Interviewer: The target is a Pseudomonas protein listed as a protease: MTHNAFTYRAMAWLIATLMMFSGDVVMASSLRLADPSELAGQWQVYLTAQPQNTCSLELVQNQTLAGDIQCLAGWLSETPVGWFPEPDGISLTGKEGSRIIHLGRQQEGRYESTKHSDPQIVLQRASD

The starting design is an 89-residue minibinder: MEEEIIKEIRKKLENVEEVLEIYVGGENYAYLKARDKDGEIFSIYLFKLKEGYRVNLVFEDGKVKIIPNASKELFKEILRKIEELKKAQ

Modelled complex:
Amino acid sequence: MTHNAFTYRAMAWLIATLMMFSGDVVMASSLRLADPSELAGQWQVYLTAQPQNTCSLELVQNQTLAGDIQCLAGWLSETPVGWFPEPDGISLTGKEGSRIIHLGRQQEGRYESTKHSDPQIVLQRASD
Amino acid sequence: MEEEIIKEIRKKLENVEEVLEIYVGGENYAYLKARDKDGEIFSIYLFKLKEGYRVNLVFEDGKVKIIPNASKELFKEILRKIEELKKAQ
């Protein structure tokens, strides 16, 4: 009689698997302000309409910007000088403190302006 | 100019009617989104950075007012008020 032993072990395995996945749901529902060090580093910025034309941008831990800022400045209402993390994304800021654009989190390492923004911009973690 | 932003933050924190979102990351960072008694939604961000303390006041229309080098005393004052609001939830 092998059916009962197999079914019992298969059910135990499935229960353990479900418990492991439940932890992911708890983390996904948490709203947190990302630490600037988690977002700092090298990124690429491009227009969704021209994905082959990218700008290199560094988010500096002190919430300033470095890299080829002039490359992306023509796409924005003013030249960005800073950034800060928000629970749902990243904002770029201008000299007088204005929010130039908000980039909403789509997935780890990928942020996008809203569909209503003109132009629509992608901020993506630099690969390699 | 920073004095005006500080006054505005204090006024906003004194006039919170409803907490919409709140998070406290120890002494290093905090976030409050709230509605004031006039119905206006605002957010306050606190960041302890290597170079100093930063405070952002954010309005629903997207305007941001930044204190890029807040005093330690101001930072702790705002953090304490945010922590009090969190405990009241």

Where do they meet?

Designer: The binder's strands cover a hydrophobic patch formed by the target's L33, P36, F84, P85 and P87. Binder residues Y45 and F47 lie over its middle, and the target's polar D35, N62, Q63, E86 and R99 lie around it. All the structures and effects on binding here are computed predictions rather than measurements.

Interviewer: Take G to S at position 62 and V to L at position 64 of the binder. Is that at least as good as the start?

Designer: No, it is predicted to fall short. On the binder's fifth strand, G62 grazes the target's R99, while V64 rests against the target's F84 and R99. The variant has no reliable placement. Larger side chains may crowd this edge, but neither swap can be singled out.

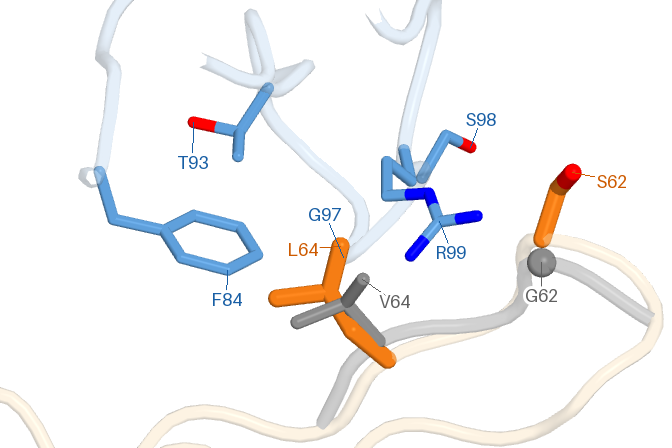
G to S at position 62 and V to L at position 64, with old side chains gray, new ones orange, and target residues, including F84 and R99, blue. Throughout, dashed lines are the polar contacts of just the one model drawn; the text counts only contacts that most of the models share.

Interviewer: Would E to D at both positions 21 and 51 improve on the start?

Designer: Yes, a predicted improvement, and both swaps carry forward. In a binder loop, E51 only brushes the target's N62, whereas the shorter D51 hydrogen-bonds to it. On the first strand, position 21 loses its faint contact with the target's L31 and P87. The new bond is a plausible cause, though the swaps come together.

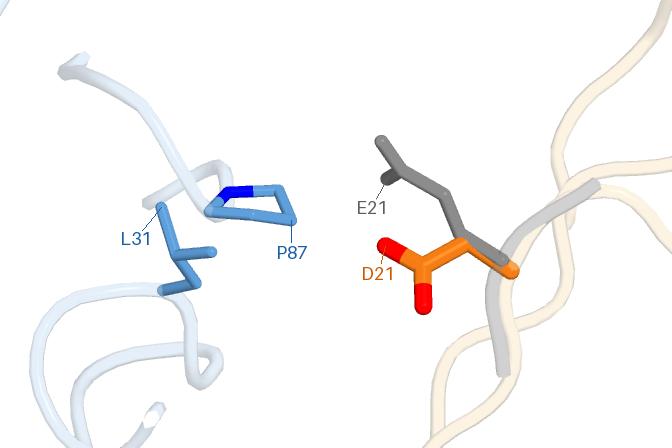
E to D at position 21, with the target's L31 and P87.

Interviewer: Do Y to S at position 45 and F to H at position 47 strengthen or weaken the complex?

Designer: They weaken it greatly in the prediction. These third-strand rings both cover the target's L33 and F84, and binder Y45 also hydrogen-bonds to target E86. With a small serine and a more polar histidine, the binder finds no dependable pose, probably because so much hydrophobic surface is gone.

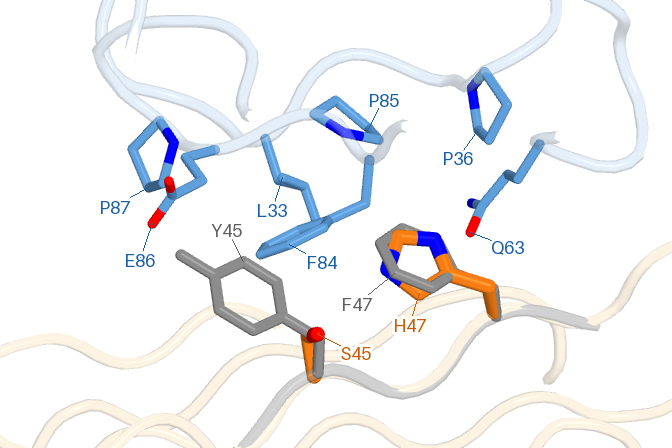
Y to S at position 45 and F to H at position 47, laid onto the earlier pose beside target L33, F84 and E86.

Interviewer: Does Y to S at position 45 with D to N at position 51 hold up against the best design so far?

Designer: No, it is predicted to fall far short. Binder F47 remains, yet the placement is uncertain. Serine probably cannot span the surface that tyrosine covers. Asparagine could in principle still bond to the target's N62, but its share of the loss is unknown.

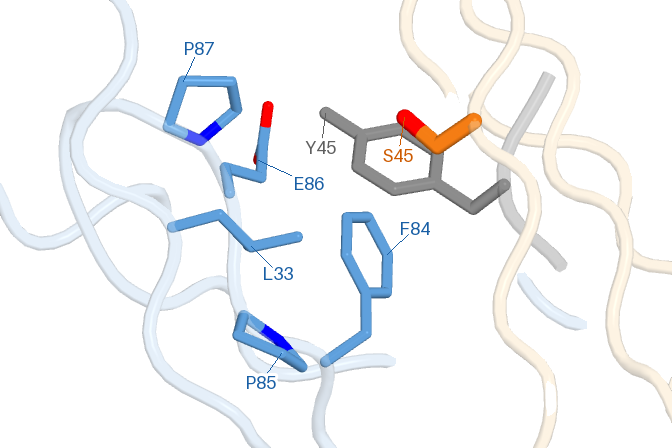
Y to S at position 45, with target L33, F84, E86 and P87.

Interviewer: Would F to V at position 47 with V to W at position 64 be an upgrade?

Designer: No, a large computed setback, with no trustworthy pose. Binder F47 reaches the target's L33, P36, Q63, F84 and P85. Valine may leave a hollow there, while tryptophan may be too bulky where binder V64 makes a backbone hydrogen bond with target G97.

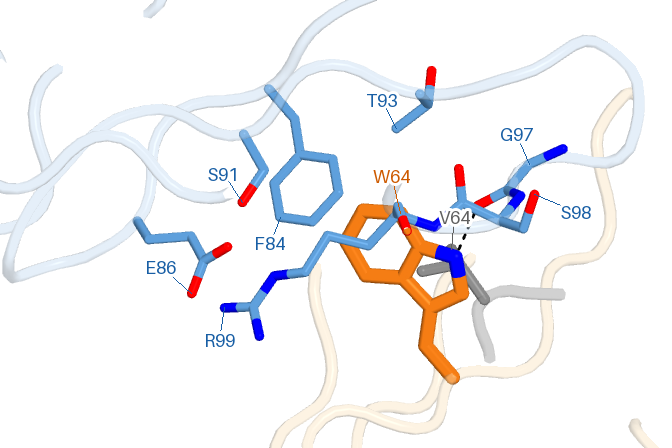
V to W at position 64, with target F84, G97 and R99.

Interviewer: What does Y to N at position 29 do to the complex?

Designer: It is predicted to strengthen it greatly, making this the best design so far. Before the swap, Y29 on the binder's second strand lies against the target's D35 and hydrogen-bonds to it. N29 keeps a bond to D35, and also nestles against target L33 and bonds to its backbone. The compact amide seems to fit this loop better than the long ring.

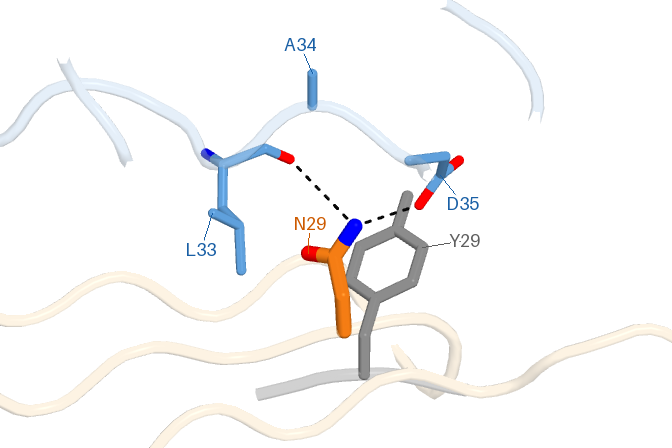
Y to N at position 29, with target L33, A34 and D35.

Interviewer: Does N to E at position 29 with Y to S at position 31 clear that new bar?

Designer: No, the prediction puts it far below. Binder E29 brings a negative charge close to the target's D35, replacing a hydrogen bond with likely repulsion. On the same strand, Y31 leans on target P87, whereas S31 merely skims target L33. Either change could hurt.

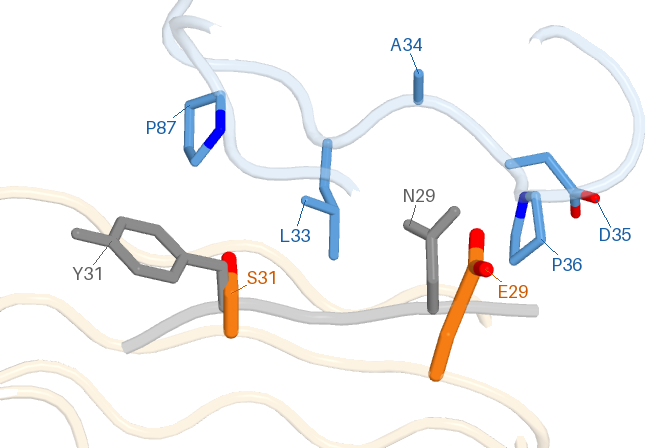
N to E at position 29 and Y to S at position 31, with target L33, D35 and P87.

Interviewer: Would Y to W at position 23 with Y to K at position 45 give us a better binder?

Designer: No, it is modelled as a major setback, and its position on the target is unresolved. Binder Y23, on the first strand, normally lies along the target's R32 and L33. Lysine at 45 might seem a partner for target E86, but it would also put charge over the hydrophobic patch. The tryptophan's effect cannot be separated from that.

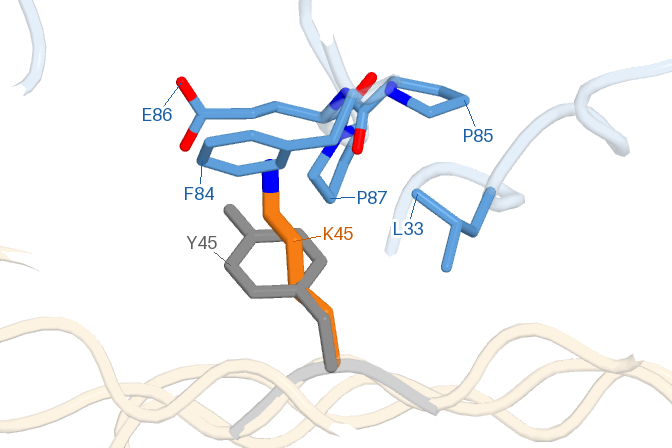
Y to K at position 45, laid onto the earlier pose beside target L33, F84 and E86.

Interviewer: Do N to K at position 28 and K to E at position 50 tighten or loosen the complex?

Designer: Neither, by the prediction, so they are not kept. Binder K28, on the second strand, turns a glancing contact with target D35 into a salt bridge, while loop position 50 still hardly reaches target Q61. Binder R54 gains a hydrogen bond to target Q63, but N29 loses its bond to the target's L33 backbone. The gains and loss may cancel.

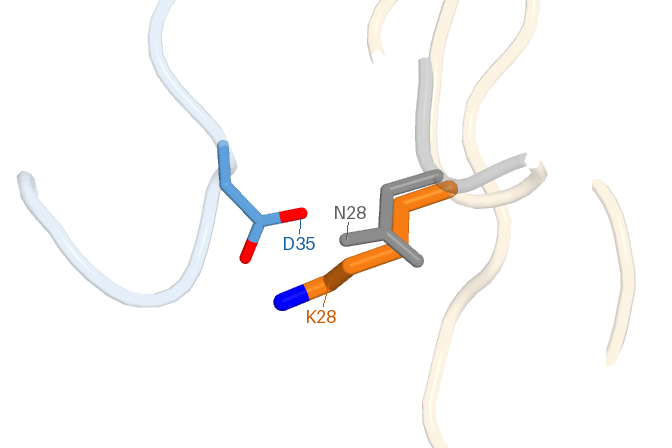
N to K at position 28, with target D35.

Interviewer: Is Y to H at position 45 with F to Y at position 47 at least a match for the best design so far?

Designer: No, it is expected to bind much less well. Binder Y47 keeps the phenylalanine's contacts and adds a hydrogen bond to the target's P85 backbone. However, H45 loses target P87 and the bond to E86, and binder N29 loses its bond to target D35. The added bond apparently cannot compensate.

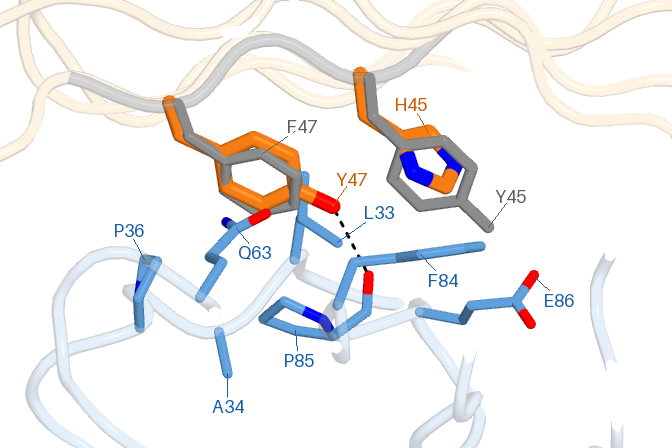
Y to H at position 45 and F to Y at position 47, with target L33, F84, P85 and E86.

Interviewer: Would D to E at position 21 with G to D at position 62 move us forward?

Designer: Yes, it is a computed improvement and becomes the best design so far. Binder D62 keeps glycine's backbone hydrogen bond with target R99 and adds packing and a salt bridge to it. Position 21, back to its starting residue, only grazes target L31 either way. That suggests the charge pair matters more, though contacts also appear elsewhere, including binder R54's bond to target Q63.

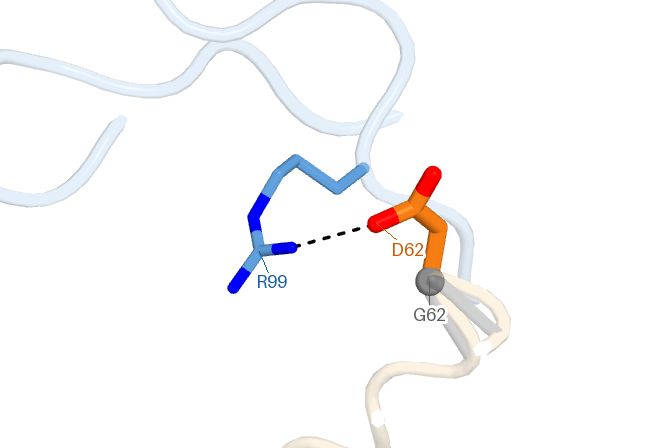
G to D at position 62, with target R99.

Interviewer: Does N to Y at position 29 now strengthen or weaken the complex?

Designer: It weakens it sharply in the model. Tyrosine touches the target's D35, but asparagine's hydrogen bonds and its contact with target L33 disappear. Single swaps in both directions now favor asparagine.

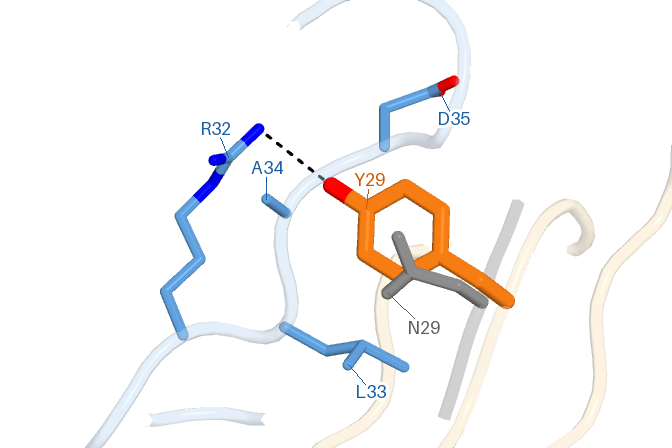
N to Y at position 29, with target R32, L33 and D35.

Interviewer: Can R to Y at position 54 with V to L at position 64 equal the best design so far?

Designer: No, it is predicted to miss by a wide margin. On the binder's fourth strand, Y54 loses arginine's hydrogen bond to target Q63. L64 reaches the target's F84 and T93 but gives up the backbone bond to G97. Binder F47 also loses touch with target Q63 and F84, suggesting that the pair disturbs the central fit.

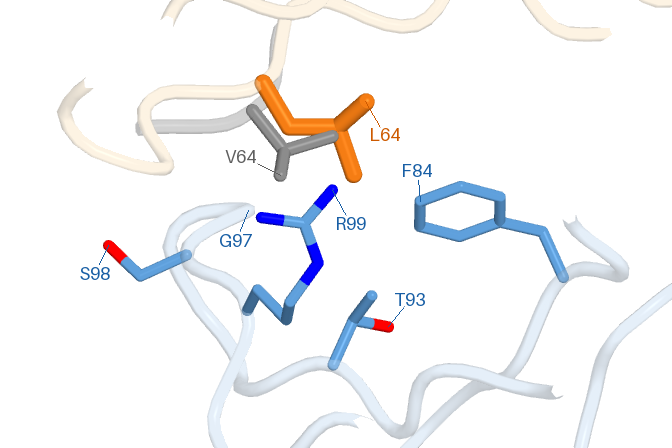
V to L at position 64, with target F84, T93, G97 and R99.

Interviewer: Would V to I at position 58 be an improvement?

Designer: No, a predicted setback. Both side chains sit against the target's F84 from the binder's fourth strand, so the contacts do not explain the difference.

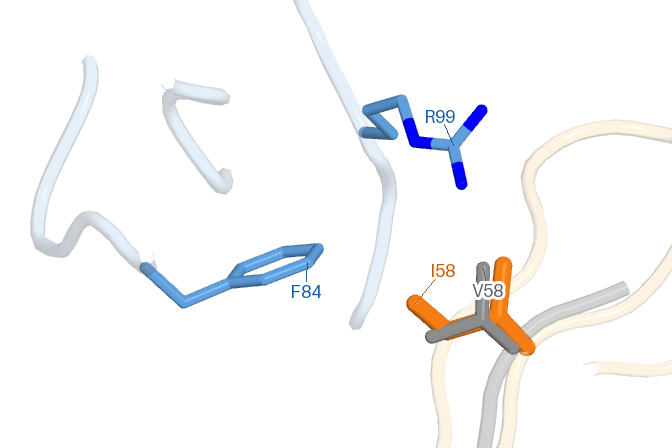
V to I at position 58, with target F84 and R99.

Interviewer: Is the complex stronger or weaker with Y to R at position 45 alone?

Designer: Much weaker, as computed, with no convincing pose. Arginine could in principle pair with target E86, but tyrosine bonds to that residue while also covering the target's L33, F84 and P87. This position seems to need that combination of ring and hydroxyl.

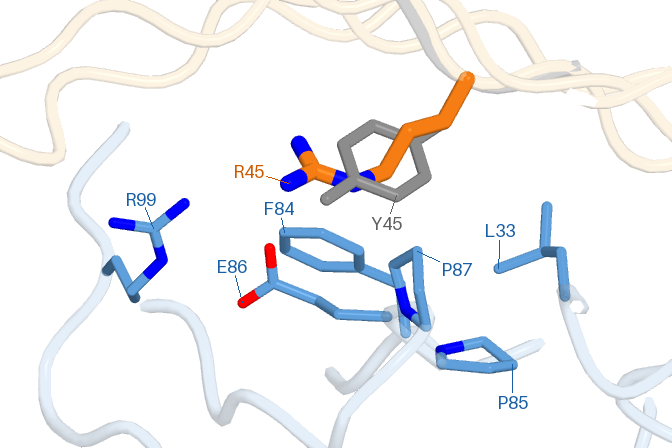
Y to R at position 45, laid onto the earlier pose beside target L33, F84, E86 and P87.

Interviewer: Does F to H at position 47 with L to S at position 49 meet the bar?

Designer: No, it is modelled as far worse. Binder H47 retains the target's L33, P36 and P85 but loses Q63 and F84. Farther along the third strand, L49 rests on target P36 and N62, while S49 makes no lasting contact. Both swaps remove hydrophobic surface, which probably loosens the fit.

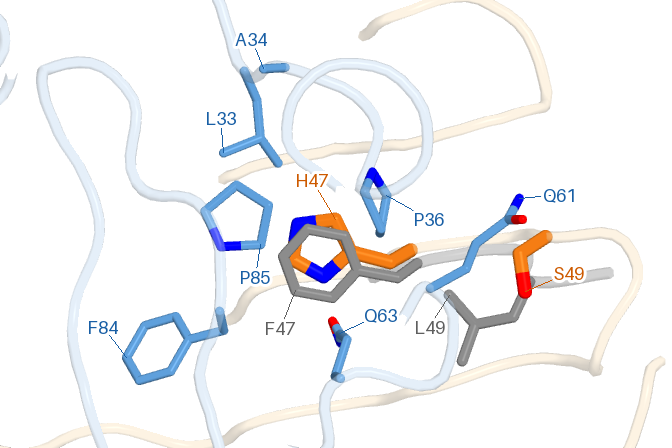
F to H at position 47 and L to S at position 49, with target L33, P36, Q63 and F84.

Interviewer: Which design comes out best overall?

Designer: The one carrying Y to N at position 29, E to D at position 51 and G to D at position 62: MEEEIIKEIRKKLENVEEVLEIYVGGENNAYLKARDKDGEIFSIYLFKLKDGYRVNLVFEDDKVKIIPNASKELFKEILRKIEELKKAQ

It is predicted to be far better than the start, with a confidently modelled interface.

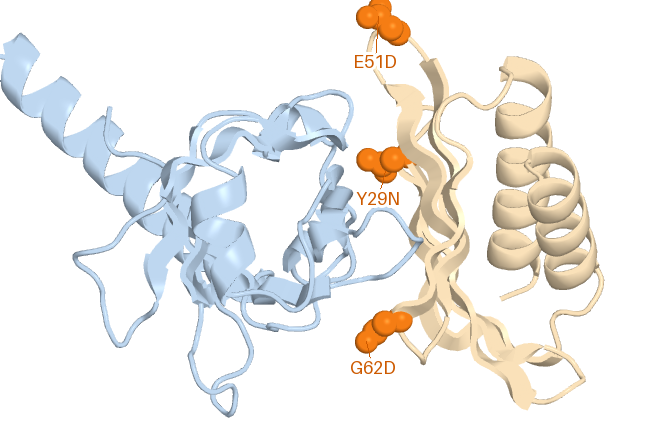
The whole final complex, with the target pale blue, the binder pale orange and side chains that differ from the start as orange spheres.

Interviewer: So what does this target want from a binder?

Designer: The predictions favor an aromatic center, with binder Y45 and F47 over the target's L33 and F84 and the tyrosine bonding to target E86. Binder Y23, Y31 and L49 extend that cover, and compact valines suit positions 58 and 64.

At the rim, they favor matched polar partners: binder N29 for the target's D35 and L33 backbone, R54 for target Q63, and D62 for target R99. Binder positions 62 and 64 also make backbone bonds to the target's R99 and G97. The case for binder D51 is less certain, since its hydrogen bond is not among the final design's main contacts.

They argue against small, charged or more polar replacements for the central rings, an acid facing target D35, tyrosine at position 29, and extra bulk at 58 or 64, although several of those warnings rest only on paired swaps.